# Minibinder replacements against a Vibrio scophthalmi DUF4123 protein

The target is a DUF4123 domain-containing protein from Vibrio scophthalmi.

Target sequence: MKNDPAYLLVLDALRVPEAKQICGQESIEYSLLYSNTDWAAQLANSPICIKLSLHDAVHLKWVTEKVWASSGVIFEYENQVERERALGILPRNITIMGEDDRMLFLRFYSPKTLIDLAEHAEQDPIDYLLGHATTIHISPLYWDSCGFERINKTASNRFVEQCLFPTSLIEALMQ

Starting binder sequence: MKKIRIISSSKEARQEWRNFKQLLKNISERIDKKAFQLFFDDLPGAISFAELTELLKELIEEERR

In silico complex, binder last:
């Protein structure tokens, strides 16, 4: 319980408009990714961060329904305390900085983006995006032919405070 | 999405970000949610705010037709 892993499903609610209603009906807590950020004018269109329990209604949809599976990824934390800390850090992933001084919008909750990242990135950008998470999970329905089910941090206690993304990585993600 | 790489100084990059934020504030309630969903689905995993601004302006013009 206190020492059990904790999970956060970061989900594109524009693609899955029923997700907020299901969370309410099932008493599953969620927050808005854009809350208290420069994106707050877009709260109605915000991705949501769902405090997921394994085998709850949203977890089951994420593993069984293609639209849910392609619309979000699960961040795993060592425990609930780390998940709570992560809610304040996660919005930093929306806007990344390039080594070439570009500011970029990153759809880090998209499985396609994370697969491209896993294929092209050195570990520092990965550990930066993970923040306090130890692992990011991609739905098995999304990865039925590939092998990338997980993206792991270098070490569970590592925290990268700032990262300039290499130009070559940015160019790969812009494809 | 075009192959043109936009390279900006730090000053230009921050102005591009500010311009985008103002565009978002001025138009957010006028675009249909389904149109926004499709727009974001077509984006690459990363995109500069200068390019995103131009694509969003194009979406606004299409929605006004």
């Amino acid at each position: 319980m206190k020492n059990d892993p904790a999970y956060l499903l970061v989900l594109d609610a524009l693609r899955v408009p029923e997700a907020k209603q299901i969370c309410g009906q099932e008493s599953i807590e969620y927050s808005l990714l854009y809350s208290n950020t420069d994106w707050a004018a877009q709260l109605a269109n915000s991705p949501i961060c769902i405090k997921l329990s394994l085998h709850d209604a949203v977890h089951l949809k994420w593993v069984t329904e293609k639209v849910w599976a392609s619309s979000g990824v699960i961040f795993e934390y060592e425990n609930q305390v780390e998940r709570e800390r992560a809610l304040g850090i996660l919005p930093r992933n929306i806007t990344i900085m390039g080594e070439d001084d570009r500011m970029l919008f990153l759809r880090f909750y998209s499985p396609k983006t994370l697969i491209d990242l896993a294929e092209h990135a050195e570990q520092d950008p990965i550990d930066y995006l993970l923040g306090h998470a130890t692992t990011i999970h991609i739905s098995p329905l999304y990865w039925d032919s590939c092998g990338f089910e997980r993206i792991n941090k270098t070490a569970s206690n590592r925290f990268v405070e700032q990262c300039l993304f290499p130009t070559s990585l940015i160019e790969a993600l812009m494809q | 999405m075009k192959k043109i790489r936009i390279i900006s100084s730090s000053k230009e990059a921050r102005q591009e970000w500010r311009n985008f934020k103002q565009l978002l504030k001025n138009i957010s309630e006028r675009i249909d949610k389904k149109a926004f969903q499709l727009f974001f689905d077509d984006l690459p995993g990363a995109i500069s705010f200068a390019e995103l601004t131009e694509l969003l302006k194009e979406l606004i013009e299409e929605e006004r037709r």

Every structure and binding outcome described here comes from computational prediction, not measurement.

## P44W

The replacement P44W is predicted to be severely damaging. In the baseline, the best design so far, binder P44 sits in a loop and rests against target M174. With tryptophan, the model cannot place the binder reliably. Proline may hold the loop in shape, or the large indole may simply lack room.

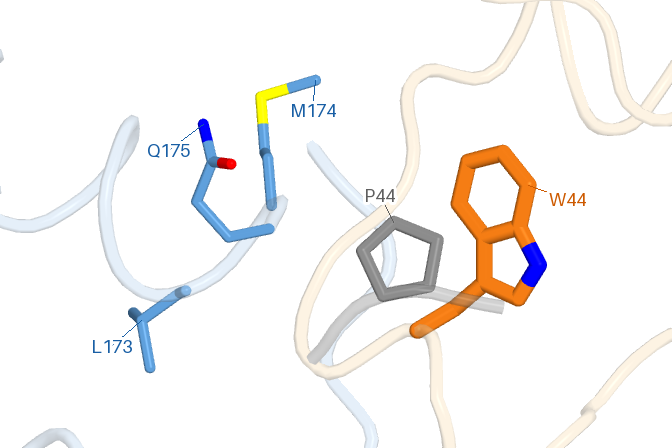
P44W near target L173, M174 and Q175, with the old side chain gray, the new one orange and target residues blue. The close-ups each come from a single predicted structure, whose polar contacts are dashed; a bond that most other predictions lack is treated as absent in the text.

## F49G

F49G makes the binder far less likely to bind, by the model. Binder F49, in helix 3, nestles among target W39, T95, M103, L104 and F105, and its backbone hydrogen-bonds to that of M103. The glycine candidate has no dependable pose, probably because removing the ring leaves this largely hydrophobic patch unfilled.

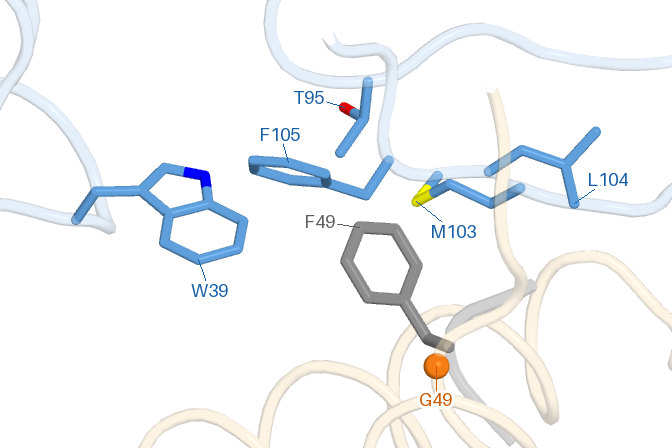
F49G with target W39, T95, M103, L104 and F105.

## I47F

The calculation strongly disfavors I47F. On the binder's short strand, I47 lies against target F105 and pairs with it through the backbone. Phenylalanine is also hydrophobic, yet no trustworthy complex emerges. Shape seems to matter here: branched isoleucine suits a strand, whereas a ring may crowd the pairing.

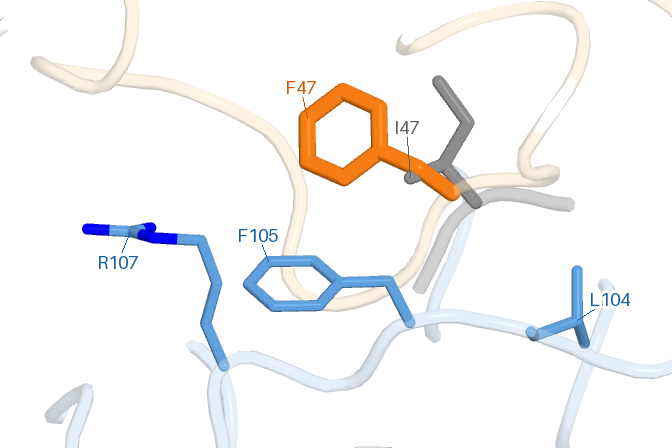
I47F beside target L104, F105 and R107.

## A46I

A46I is expected to hurt badly. Binder A46, on the same strand, touches target L173 and forms a backbone hydrogen bond with it. Isoleucine reaches target I96, L104 and L106 as well as L173, but the backbone bond disappears.

Elsewhere, binder K25 gains contact with target A41, while binder K33, Q37 and P44 lose contacts with target A44, R15 and M174, respectively. The extra bulk appears to unseat the binder, so more hydrophobic contact need not mean a better fit.

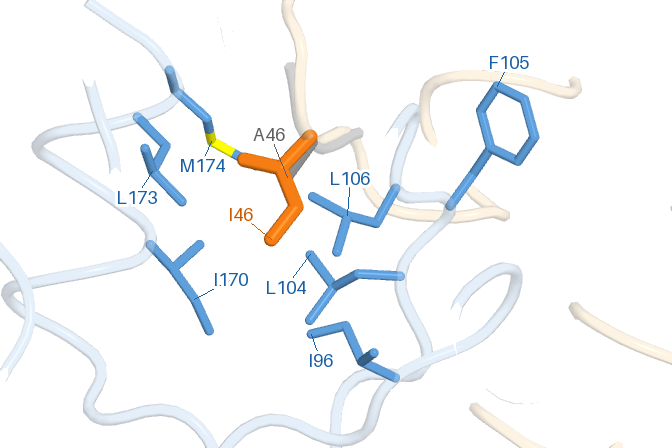
A46I among target I96, L104, F105, L106, I170, L173 and M174.

## F20H

With F20H, predicted binding becomes much less likely. Binder F20, in helix 1, packs against target W39, and the histidine candidate yields no credible placement. The smaller, more polar ring is probably a poor substitute against tryptophan's broad nonpolar face.

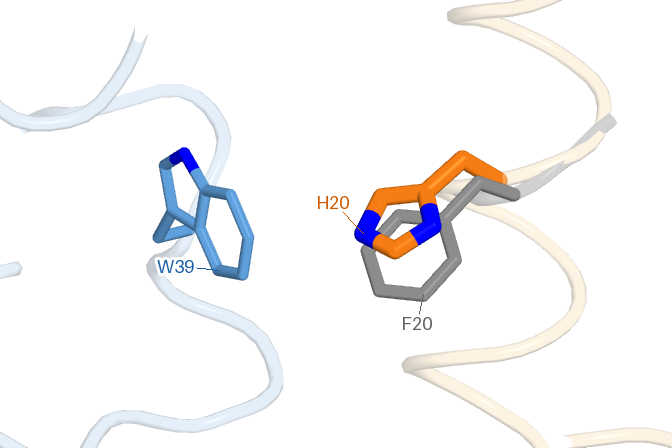
F20H next to target W39.

## S48N

S48N is predicted to be tolerated, with no clear gain. On the binder strand, S48 only grazes target M103 and L104. Asparagine settles against L104, as does binder A46. However, binder D41 loses its salt bridge to target R107, and binder F49 its backbone bond to M103. These changes may offset each other, and the baseline keeps serine.

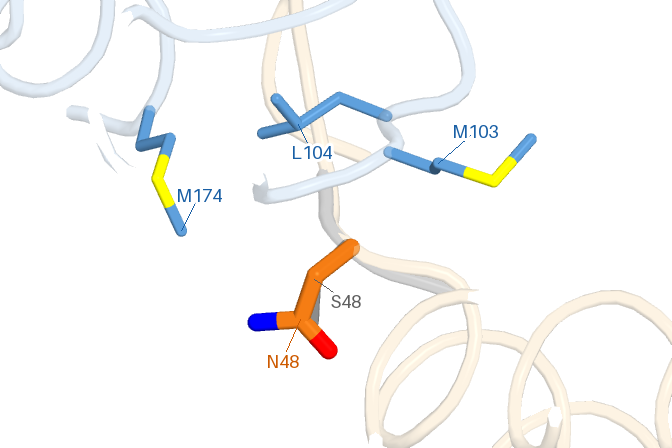
S48N near target M103, L104 and M174.

## A46Y

A46Y is heavily disfavored by the calculation. Where the binder's alanine fits against target L173 and bonds to its backbone, tyrosine leaves the model without a convincing pose. Together with A46I, this suggests that the position needs a small side chain to let the backbones meet.

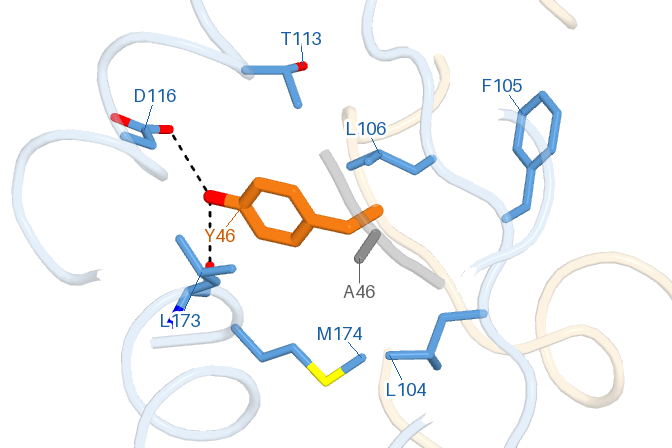
A46Y with target L104, F105, L106, T113, D116, L173 and M174.

## S28A

The model rates S28A as less likely to bind. Binder S28, in helix 1, has no consistent target contact. Alanine brushes target Q42, and binder K25 picks up contact with target A41. These small shifts do not explain the decline, and serine stays.

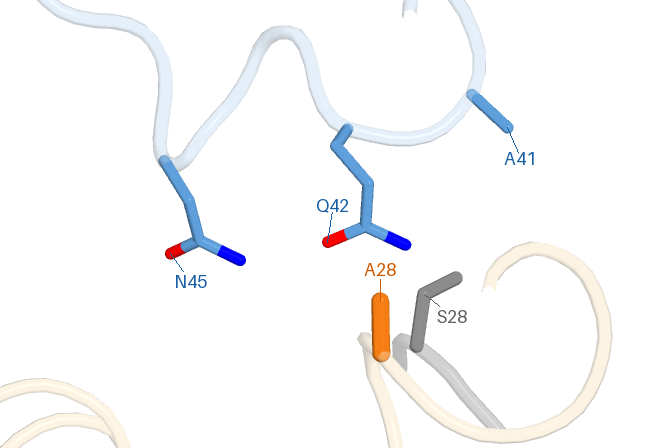
S28A near target A41, Q42 and N45.

## R5E

R5E is expected to make little difference. Binder R5, in a loop, lies against target E171 and forms a salt bridge with it, while glutamate makes no lasting contact. Since even charge reversal is tolerated, this bridge probably contributes little. The baseline retains arginine.

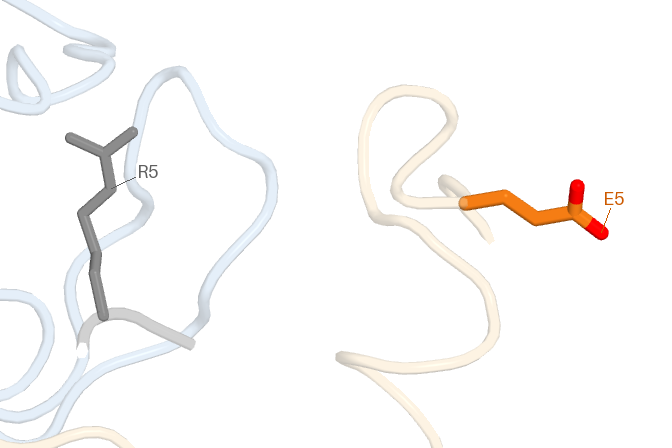
R5E, with the old binder laid onto the new pose and no target residue close enough to draw.

## W17Y

W17Y is predicted to be advantageous. Binder W17, in helix 1, packs against target D38 and M103. Tyrosine keeps the M103 contact and hydrogen-bonds to D38. It plausibly suits this mixed surface by offering a ring to the methionine and a hydroxyl to the carboxylate. This candidate becomes the baseline.

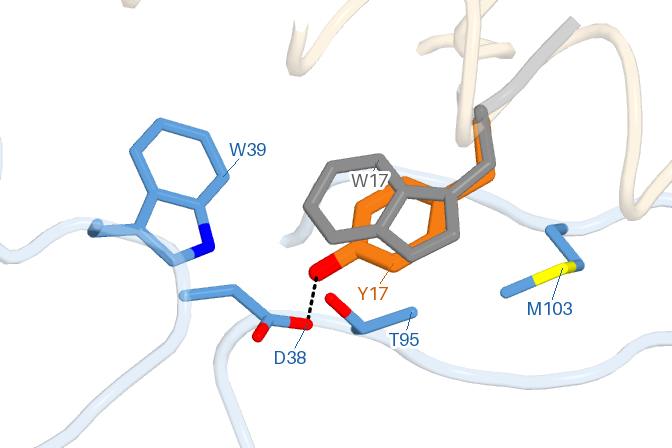
W17Y with target D38, W39, T95 and M103.

## F40E

The replacement F40E is expected to do serious harm. Binder F40, in helix 2, leans on target F105 and makes a backbone hydrogen bond to target R107. Glutamate keeps that bond but leaves F105 and lies against the like-charged target D12.

Binder A46 gains contact with target L104, but binder Y17 and K33 lose hydrogen bonds to target D38 and A44, and binder Q37 parts from target R15. Lost aromatic packing and charge repulsion are both likely causes.

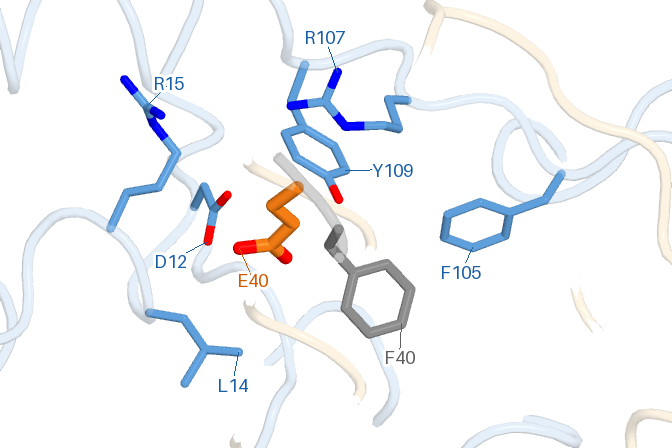
F40E among target D12, L14, R15, F105, R107 and Y109.

## L43F

Binding is far less likely with L43F, by the model. Binder L43, in the loop before the strand, is another neighbor of target F105. Phenylalanine gives no reliable pose. As at binder position 47, the space seems to fit an aliphatic side chain better than a rigid ring.

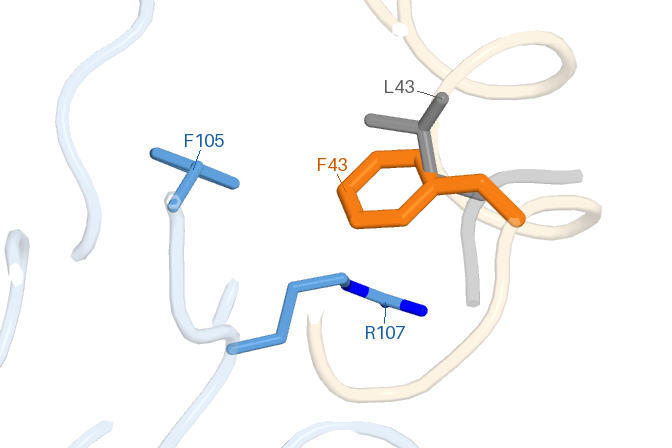
L43F beside target F105 and R107.

## K21D

K21D is predicted to be very damaging. Binder K21, in helix 1, lies along target D38 and forms a salt bridge with it, whereas aspartate hardly reaches D38. Binder Y17 also loses its hydrogen bond to D38, and binder S10 and L24 lose packing with target D101 and W39. Binder K25 gains contact with target A41.

Facing one acid with another probably displaces the helix. Unlike the salt bridge at binder R5, this one appears to matter.

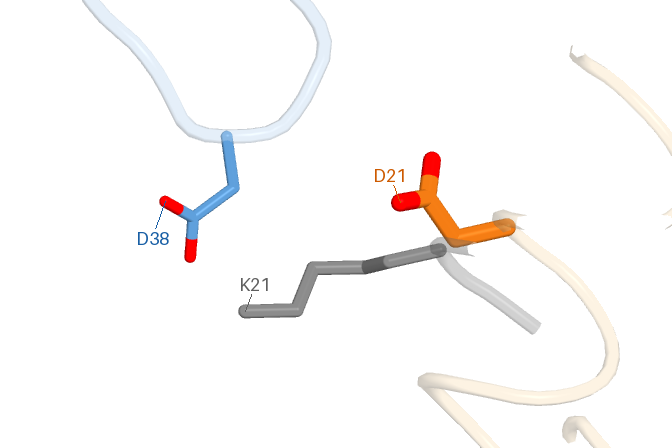
K21D opposite target D38.

## A13T

The calculation favors A13T. Binder A13, in helix 1, touches target R102 and M103. Threonine keeps both contacts, packs against target D101, and hydrogen-bonds to its side chain and backbone. Nearby, binder S10 trades packing on D101 for hydrogen bonds, and binder Y17 adds packing against target D38.

A small hydroxyl-bearing residue seems well matched to this acidic turn. The baseline now carries W17Y/A13T.

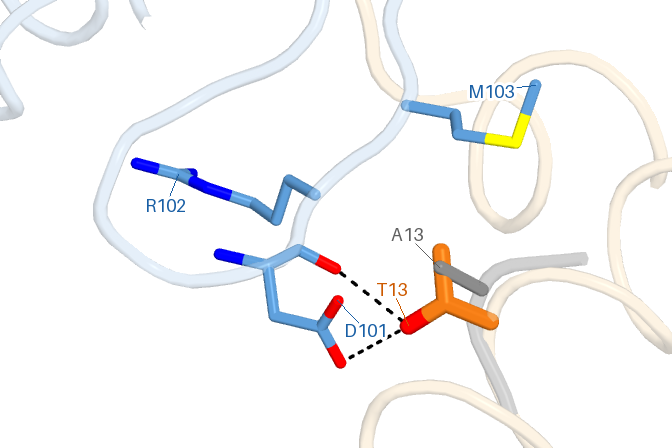
A13T with target D101, R102 and M103.

## F36Y

F36Y is expected to help. Binder F36, in helix 2, rests on target Q42 and N45. Tyrosine preserves these contacts, reaches target L14 and hydrogen-bonds to Q42. Binder I27 now packs against Q42 and binder S28 hydrogen-bonds to it, while binder S48 meets target L104 and binder Q37 loses contact with target R15.

The added hydroxyl likely suits these amide neighbors without sacrificing the ring's packing. F36Y joins the baseline.

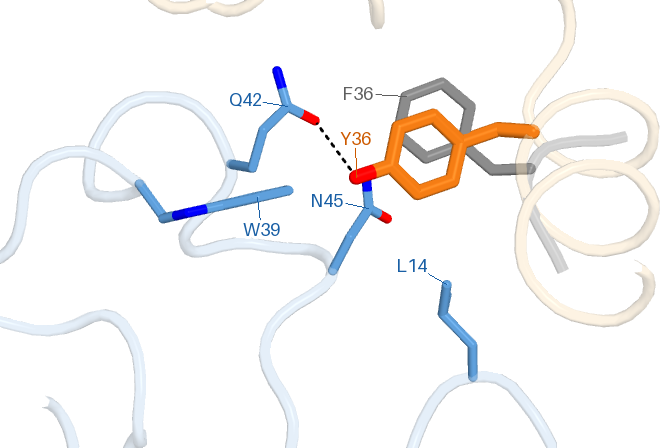
F36Y among target L14, W39, Q42 and N45.

## I7V

I7V is roughly neutral in the calculation. Binder I7, in a loop, has no persistent target contact. Valine touches target Q162, while binder T13 loses packing with target R102. Neither change appears important, and isoleucine stays.

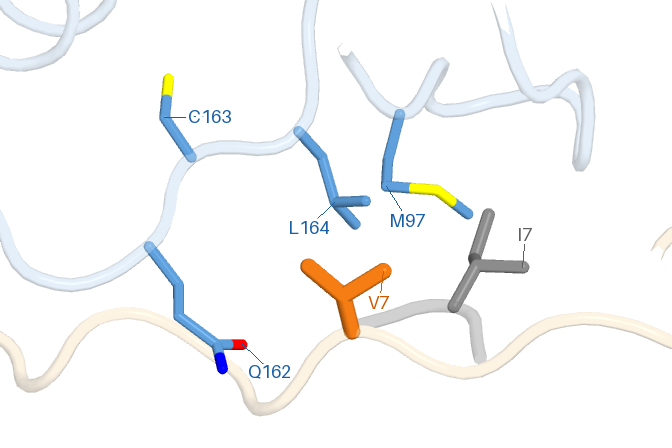
I7V near target M97, Q162, C163 and L164, with the old binder laid onto the new pose.

## The resulting design

The best design carries A13T/W17Y/F36Y. It is predicted to be far more likely to bind than the starting binder, and its modelled interface is confident.

Final sequence: MKKIRIISSSKETRQEYRNFKQLLKNISERIDKKAYQLFFDDLPGAISFAELTELLKELIEEERR

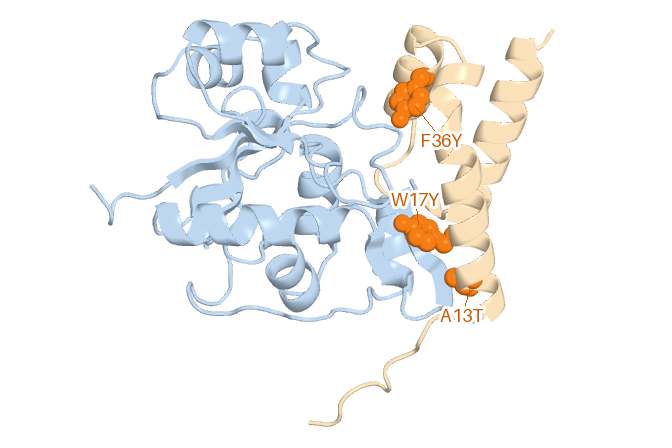
The whole final complex, with the target pale blue, the binder pale orange and the side chains that differ from the start as orange spheres.

## What the target wants

The predictions favor a binder whose residues G45, A46, I47 and F49 hydrogen-bond backbone to backbone with target R107, L173, F105 and M103. Around this pairing, they favor a closely fitted hydrophobic core. Binder F40, L43, I47, F49 and L52 surround target F105, binder F20 and L24 cover target W39, and binder P44 meets target M174. Position 46 does best as a small alanine, positions 43 and 47 as aliphatic residues, and positions 20, 40 and 49 as phenylalanine.

Beside that core, the predictions favor hydroxyl groups that reach polar partners: binder T13 to target D101, Y17 to D38, and Y36 to Q42. They also favor keeping serine at binder position 28 and a positive charge at position 21, opposite target D38. Binder D41 forms salt bridges with target R15 and R107, though its importance is untested. Binder positions 5, 7 and 48 tolerate the replacements tried.

The calculations argue against extra bulk at binder positions 43, 44, 46 and 47, against removing the ring at 49 or making the one at 20 polar, and against acidic side chains facing target D12 or D38.